Fitting a nanobody to a Nitrospina ABM domain

A tryptophan on a loop of the target, an ABM domain-containing protein from Nitrospina, offers a broad aromatic surface to any binder. Ours is a nanobody of 118 residues. All the structures and outcomes here come from computation, and none has been measured in an experiment.

The target, possibly one domain of the full protein: MVTVGMNYKVINGKEETFENAFNNVLKVMAEMDGHTKTALYKDVNDPQQYLIVSDWNSEEAYNAFLNSDKFAGVVNWGKENILAGRPSHTVYRQ

The starting nanobody: QVQLVESGGGLVQAGGSLRLSCAASGSTFSSYGVGWYRQAPGKQRDFLAVILSGGGTGYADSVKGRFTISRDNAKNTAYLQMNSLKVEDTAVYYCAAFKVLSFYVDYWGQGTQVTVSS

Residues are numbered sequentially along each chain, not by an antibody scheme. At the start, the target's Trp77 lies against the binder's framework residues Tyr37 and Phe47, along with Val50 and Leu52 of CDR2 and Phe98 of CDR3. CDR2 also hydrogen bonds to the target's Asn67 and Asp69, while CDR3 stretches from Leu66 and Phe71 to Arg86. Each trial makes several swaps in the parent, meaning the best design so far.

1. If we swap in G55R and Y104E, does the binder hold the target any differently? Yes, it is predicted to lose hold. In the parent, Tyr104 of CDR3 lies along the target's Leu83, Gly85, Arg86 and Pro87, while Gly55 of CDR2 grazes Asn67 and Asp69. The variant has no reliable modelled placement. Glutamate could pair with Arg86 in principle, but probably cannot replace a ring's broad surface.

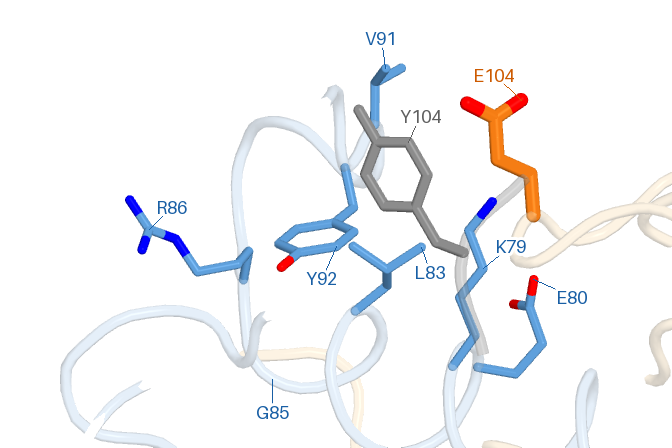
Y104E near the target's Leu83, Gly85 and Arg86, with the old side chain gray, the new one orange and target residues blue. Here and below, any dashes link polar atoms that lie close in one sampled model; some don't hold up in repeat predictions, and the text doesn't count them.

2. Do G54A, G56Y and F98R compromise recognition of the target? Yes, predicted recognition suffers. Both CDR2 glycines hydrogen bond through their backbones to the target's Asn67, and Phe98 rests on Trp77. No convincing complex emerges. Glycine allows backbone shapes that other residues resist, so the swaps may distort the loop, though arginine at a greasy contact could also be responsible.

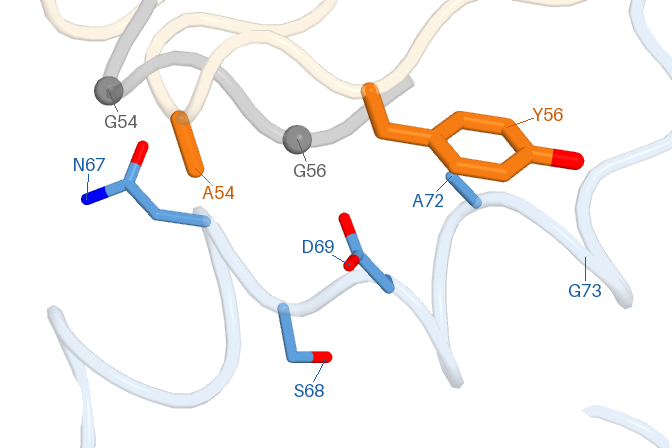
G56Y and G54A beside the target's Asn67, Ser68 and Asp69.

3. True or false: the G56K, F98L, V100R, Y107R variant binds less tightly than the parent. True, according to the prediction. Besides changing the Asn67 and Trp77 contacts again, it replaces Val100, which touches the target's Leu66 and Phe71; Tyr107 has no lasting contact. The variant's position is uncertain. Burying arginine against that nonpolar pair is one plausible cost.

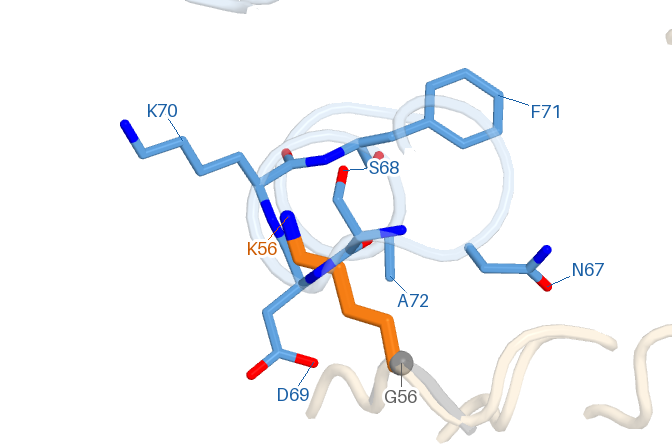
G56K laid onto the parent's pose, near the target's Asn67, Ser68 and Asp69.

4. Do V100T and Y104E change the binder's hold? Yes, the modelled hold weakens. Threonine resembles valine in shape but brings a hydroxyl to the site facing the target's Leu66 and Phe71, and the ring along Leu83 to Pro87 is removed again. With no dependable structure, we can only infer that added polarity suits one or both patches poorly.

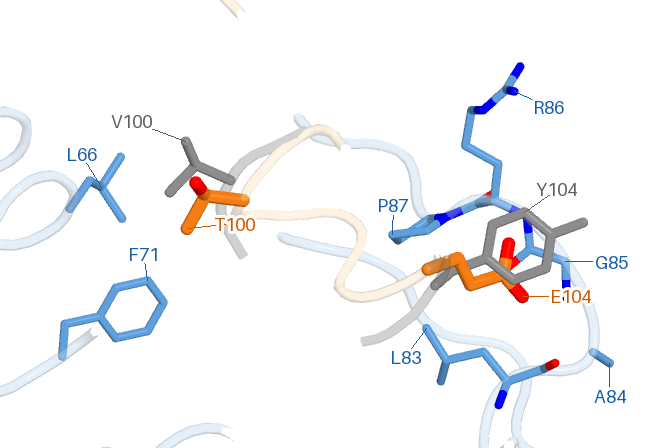
Y104E and V100T laid onto the parent's pose, with the target's Leu66, Phe71 and Arg86.

5. Do L52D and S102R compromise recognition? Yes, in the model they do. The binder's Leu52 nestles among the target's Asn67, Phe71, Ala72 and Trp77, and Ser102 touches Pro87. The variant finds no clear seat. Aspartate would probably shed water in that mostly nonpolar hollow without gaining a charged partner, and arginine may crowd Pro87.

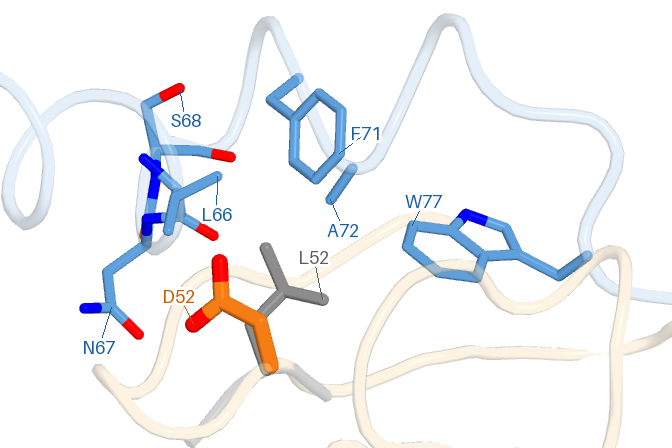
L52D laid onto the parent's pose, among the target's Asn67, Phe71, Ala72 and Trp77.

6. True or false: S53G, V100I and Y104T make the binder hold less tightly. True, weaker binding is expected. The swaps remove the hydroxyl with which Ser53 bonds to the target's Asn67, add bulk facing Leu66 and Phe71, and take away the ring at 104. The complex is too uncertain to show which matters.

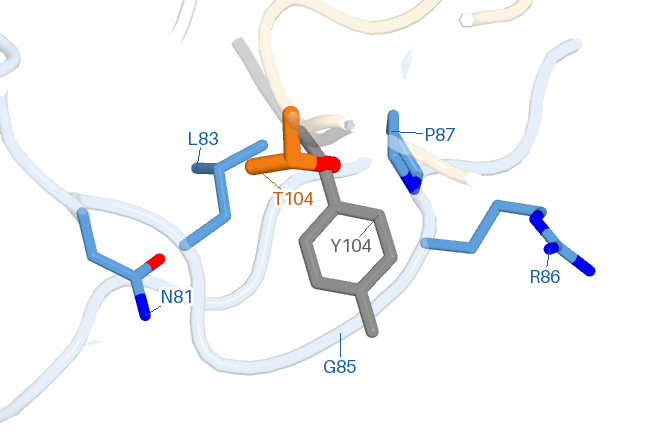
Y104T laid onto the parent's pose, beside the target's Leu83, Gly85, Arg86 and Pro87.

7. If we swap in T57I and K99D, does the binder hold on any differently? Yes, it is predicted to hold on better. In CDR2, Ile57 keeps threonine's backbone hydrogen bond to the target's Asp69. In CDR3, Lys99 has no regular partner, whereas Asp99 forms a salt bridge with Arg86. Reversing the charge near that arginine is the likelier explanation, although neither swap is tested alone. The binder's Leu101 also trades Phe71 for His89, and Asp106 keeps its bridge to Arg86 while packing less closely. This variant becomes the parent.

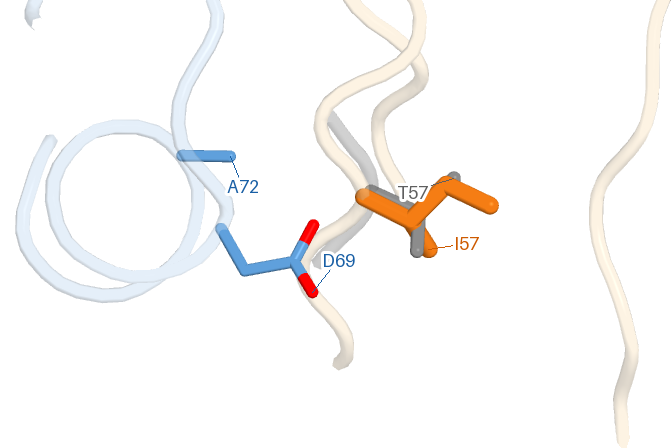
T57I beside the target's Asp69 and Ala72.

8. Do G56Y, S102G and F103N compromise recognition? Yes, predicted recognition falls sharply. In the parent, Gly56 bonds to the target's Asn67, Ser102 touches Pro87, and Phe103 leans on Val75. The variant cannot be placed with confidence. Every replacement of Gly56 so far has accompanied a loss, which suggests a backbone constraint, but the CDR3 swaps may contribute.

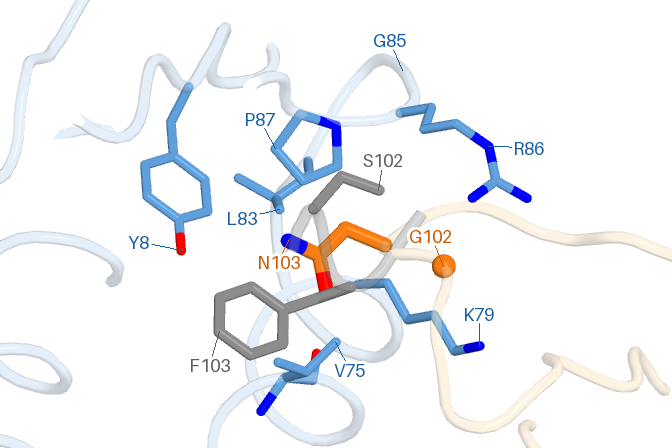
F103N and S102G near the target's Val75, Lys79 and Pro87.

9. True or false: the L52I, D99N variant binds less tightly than the parent. True, as computed. Leu52 touches the target's Asn67, Ala72 and Trp77, while Ile52, branched nearer its backbone, reaches only Phe71 and Ala72. Neutral Asn99 loses the salt bridge to Arg86, and the binder's Val100 slips off Leu66. Even near matches seem costly when shape or charge is what counts.

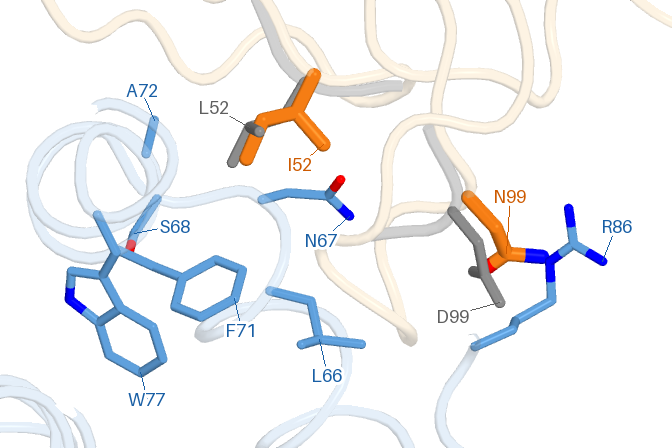
L52I and D99N with the target's Phe71, Ala72, Trp77 and Arg86.

10. With L52Y, F98Y, D99N and Y104L swapped in, does the hold change? Yes, it is predicted to be far weaker. The swaps alter two residues lying against the target's Trp77, neutralize a partner of Arg86, and remove the ring resting on Gly85. No trustworthy arrangement results. Tyrosine may be too large for Leu52's hollow, but any of the four could contribute.

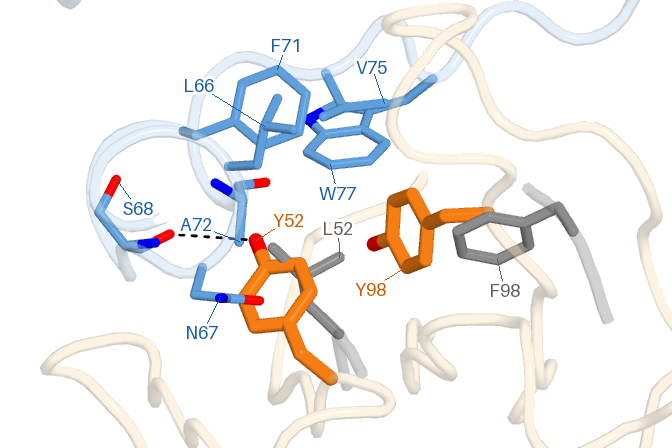
L52Y and F98Y around the target's Phe71, Ala72 and Trp77.

11. Do S53A, V100A, L101M and F103G compromise recognition? No, predicted recognition improves. Leu101 touches the target's Leu66 and His89; the longer, more flexible Met101 keeps both and adds Met6 and Tyr62. The other swaps give up contact: Ala53 loses the hydrogen bond to Asn67, Ala100 only brushes Leu66 and Phe71, and Gly103 leaves Val75 to skim Trp77 and Lys79. The backbone of the binder's Ser102 gains a hydrogen bond to Lys79. Smaller neighbours may let CDR3 settle around the methionine, though no single swap can be credited. All four carry forward into the new parent.

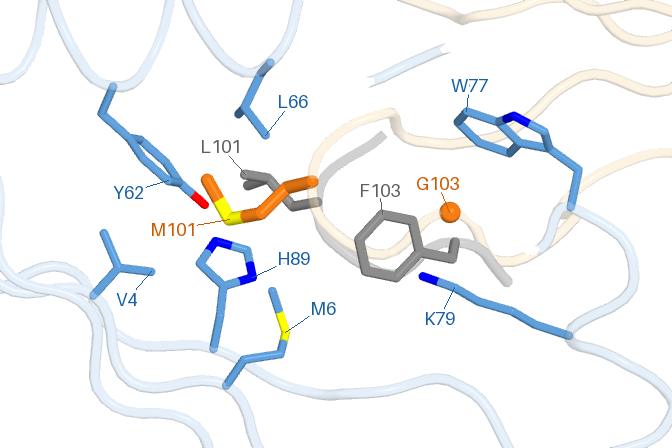
L101M and F103G with the target's Met6, Tyr62, Leu66, Lys79 and His89.

12. True or false: I57L, G58F and D106E leave the binder holding less tightly. True, the prediction is weaker binding. Leu57 keeps the backbone bond to the target's Asp69. In CDR2, Phe58 presses on Ala72 and Gly73, which glycine only grazes, and Glu106 keeps the salt bridge to Arg86 while adding packing. The binder's Ser102 loses its bond to Lys79, but otherwise the contacts do little to explain the decline.

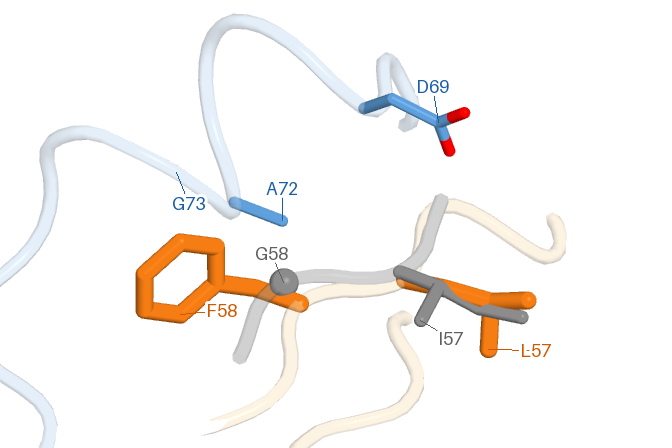
I57L and G58F beside the target's Asp69, Ala72 and Gly73.

13. If we swap in G58V and Y104D, does the binder hold on any differently? Yes, the model has it losing much of its hold. Gly58 sits close to the target's Ala72 and Gly73, and Tyr104 covers Leu83, Gly85, Arg86 and Pro87. The variant has no credible docking. Valine may crowd the helix, and an acid again seems a poor substitute for the ring, even beside an arginine.

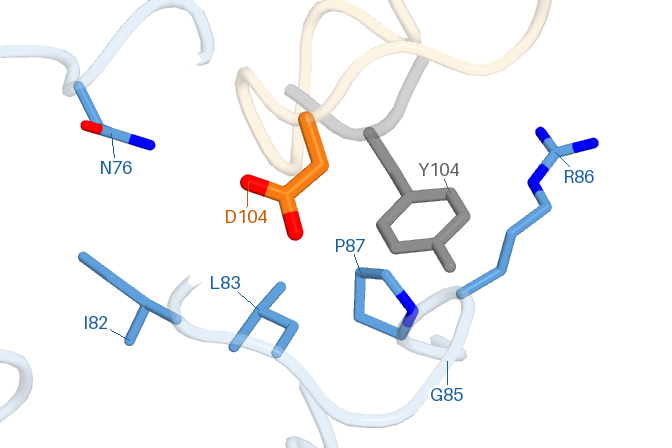
Y104D beside the target's Leu83, Gly85, Arg86 and Pro87.

14. Do A53L, G55A and D106G compromise recognition? Yes, severely, by prediction. Ala53 and Gly55 make only glancing contact near the target's Asn67, while Asp106 pairs with Arg86. The variant's placement is unresolved. Glycine cannot supply that salt bridge, and larger side chains may also disturb the CDR2 turn.

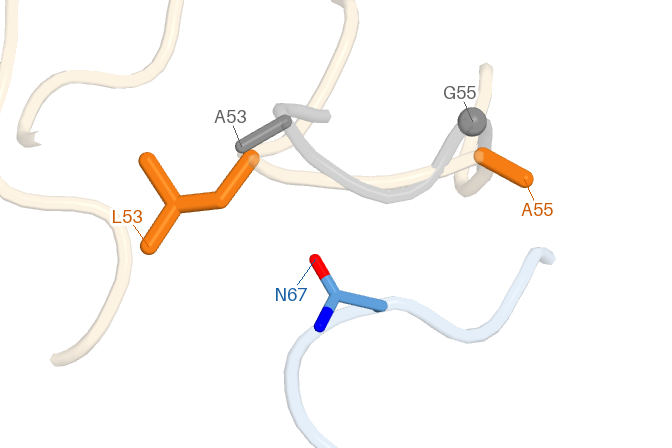
G55A and A53L near the target's Asn67.

15. True or false: the G33W, F98M, V105I variant binds less tightly than the parent. False; it is predicted to bind far more tightly. Gly33 of CDR1 makes no lasting contact, but Trp33 reaches the target's Leu66, Phe71 and Trp77. Met98 stays on Trp77 as phenylalanine does, and Ile105 gives up valine's faint touch on Glu80. Elsewhere in the binder, framework Arg45 gains a salt bridge to Glu80, Leu52 adds Phe71 and Asp99 lies closer against Arg86, while Met101 leaves Leu66 and Ser102 loses its bond to Lys79. The new ring probably fills a nonpolar gap, perhaps with flexible methionine making room, though the swaps are not separated. This variant is now the parent.

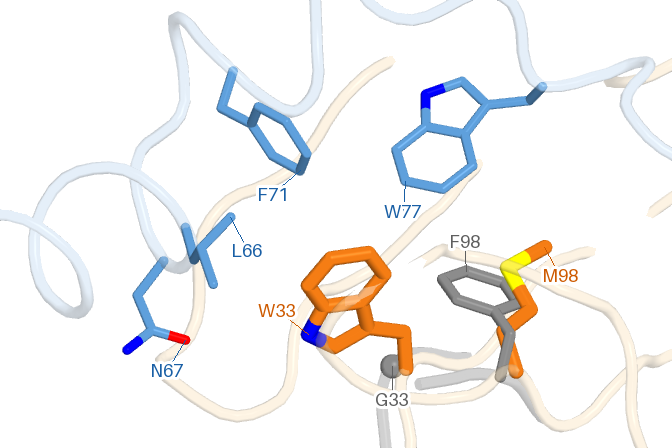
G33W and F98M against the target's Leu66, Phe71 and Trp77.

16. Does swapping in L52N, G103S and Y104S change the hold? Yes, the computed hold drops greatly. Polar residues replace the leucine among the target's Asn67, Phe71, Ala72 and Trp77, the glycine near Trp77 and Lys79, and the tyrosine over Gly85 to Pro87. No firm binding position is found, plausibly because two packing surfaces are lost together.

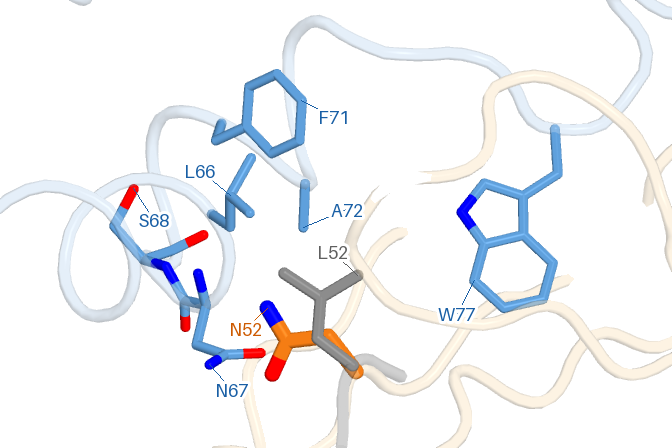
L52N among the target's Asn67, Phe71, Ala72 and Trp77.

17. Do G58D, M98L, S102T and G103T compromise recognition? Yes, predicted recognition is much poorer. Leu98 keeps the contact with the target's Trp77, and Thr102 keeps Met6 and Pro87. Where the glycines barely reach the target, Asp58 now meets Ala72 and Gly73, and Thr103 meets Phe71 and Val75. However, the binder's Arg45 and Trp108 both lose Glu80, and Leu52 loses Phe71. The added bulk may nudge the binder out of its seat.

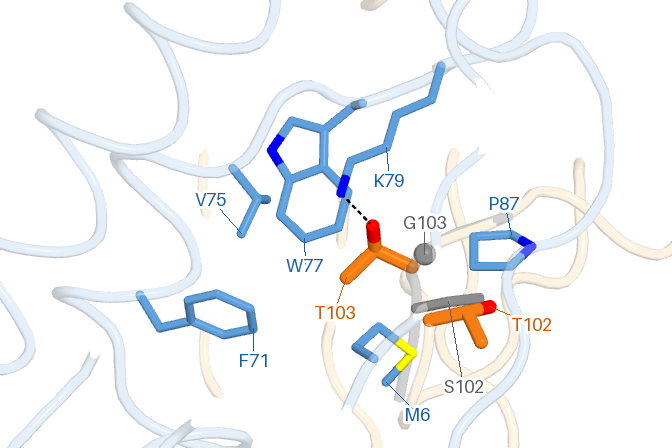
S102T and G103T near the target's Met6, Phe71, Val75 and Pro87.

18. True or false: the Y104R, D106S variant binds less tightly than the parent. True, and by a wide margin in the prediction. Tyr104 lies on the target's Gly85, Arg86 and Pro87, and Asp106 forms a salt bridge with Arg86. The variant yields no reliable complex. Removing an acid while adding a positive charge probably turns attraction to Arg86 toward repulsion.

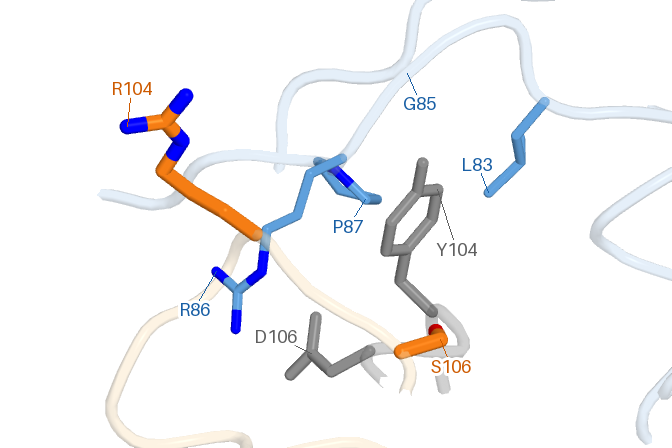
Y104R and D106S laid onto the parent's pose, beside the target's Gly85, Arg86 and Pro87.

The best design comes from trial 15. It carries G33W, S53A, T57I, F98M, K99D, V100A, L101M, F103G and V105I, has a confidently modelled interface, and is predicted to bind far better than the start.

Its sequence: QVQLVESGGGLVQAGGSLRLSCAASGSTFSSYWVGWYRQAPGKQRDFLAVILAGGGIGYADSVKGRFTISRDNAKNTAYLQMNSLKVEDTAVYYCAAMDAMSGYIDYWGQGTQVTVSS

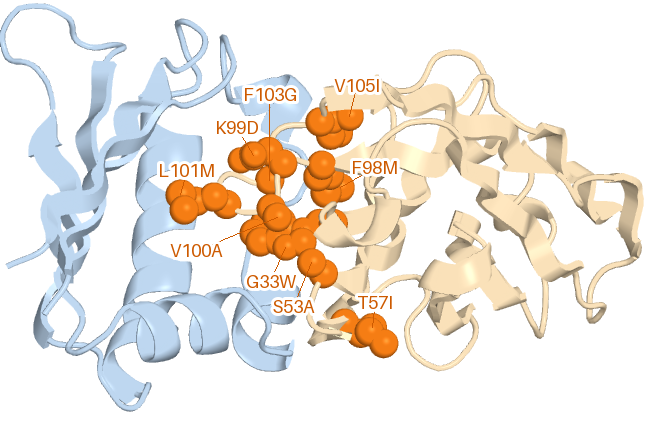
The whole final complex, with the target pale blue, the binder pale orange and side chains that differ from the start as orange spheres.

What does this target want? Since the swaps always come in groups, the answer is an inference. The predictions favor nonpolar cover for the target's Leu66, Phe71 and Trp77. The binder's Trp33 and Leu52 provide it, with Phe47, Val50 and Met98 also against Trp77 and Tyr37 bonding to its backbone. They favor flexible Met101 toward the target's Met6 and His89, and the ring of Tyr104 over Gly85 to Pro87.

Around that core, the predictions favor matched charges: the binder's Asp99 and Asp106 for the target's Arg86, and Arg45 for Glu80, which Trp108 also touches. They favor a compact CDR2 whose backbone, at Gly54, Gly56 and Ile57, bonds to the target's Asn67 and Asp69, along with small residues at binder positions 53, 100, 102 and 103.

They weigh against replacing the binder's Leu52 or Tyr104, adding side chains at glycines 54, 55, 56 and 58, and putting charge into the nonpolar core. They also discourage removing acids or adding positive charge near the target's Arg86.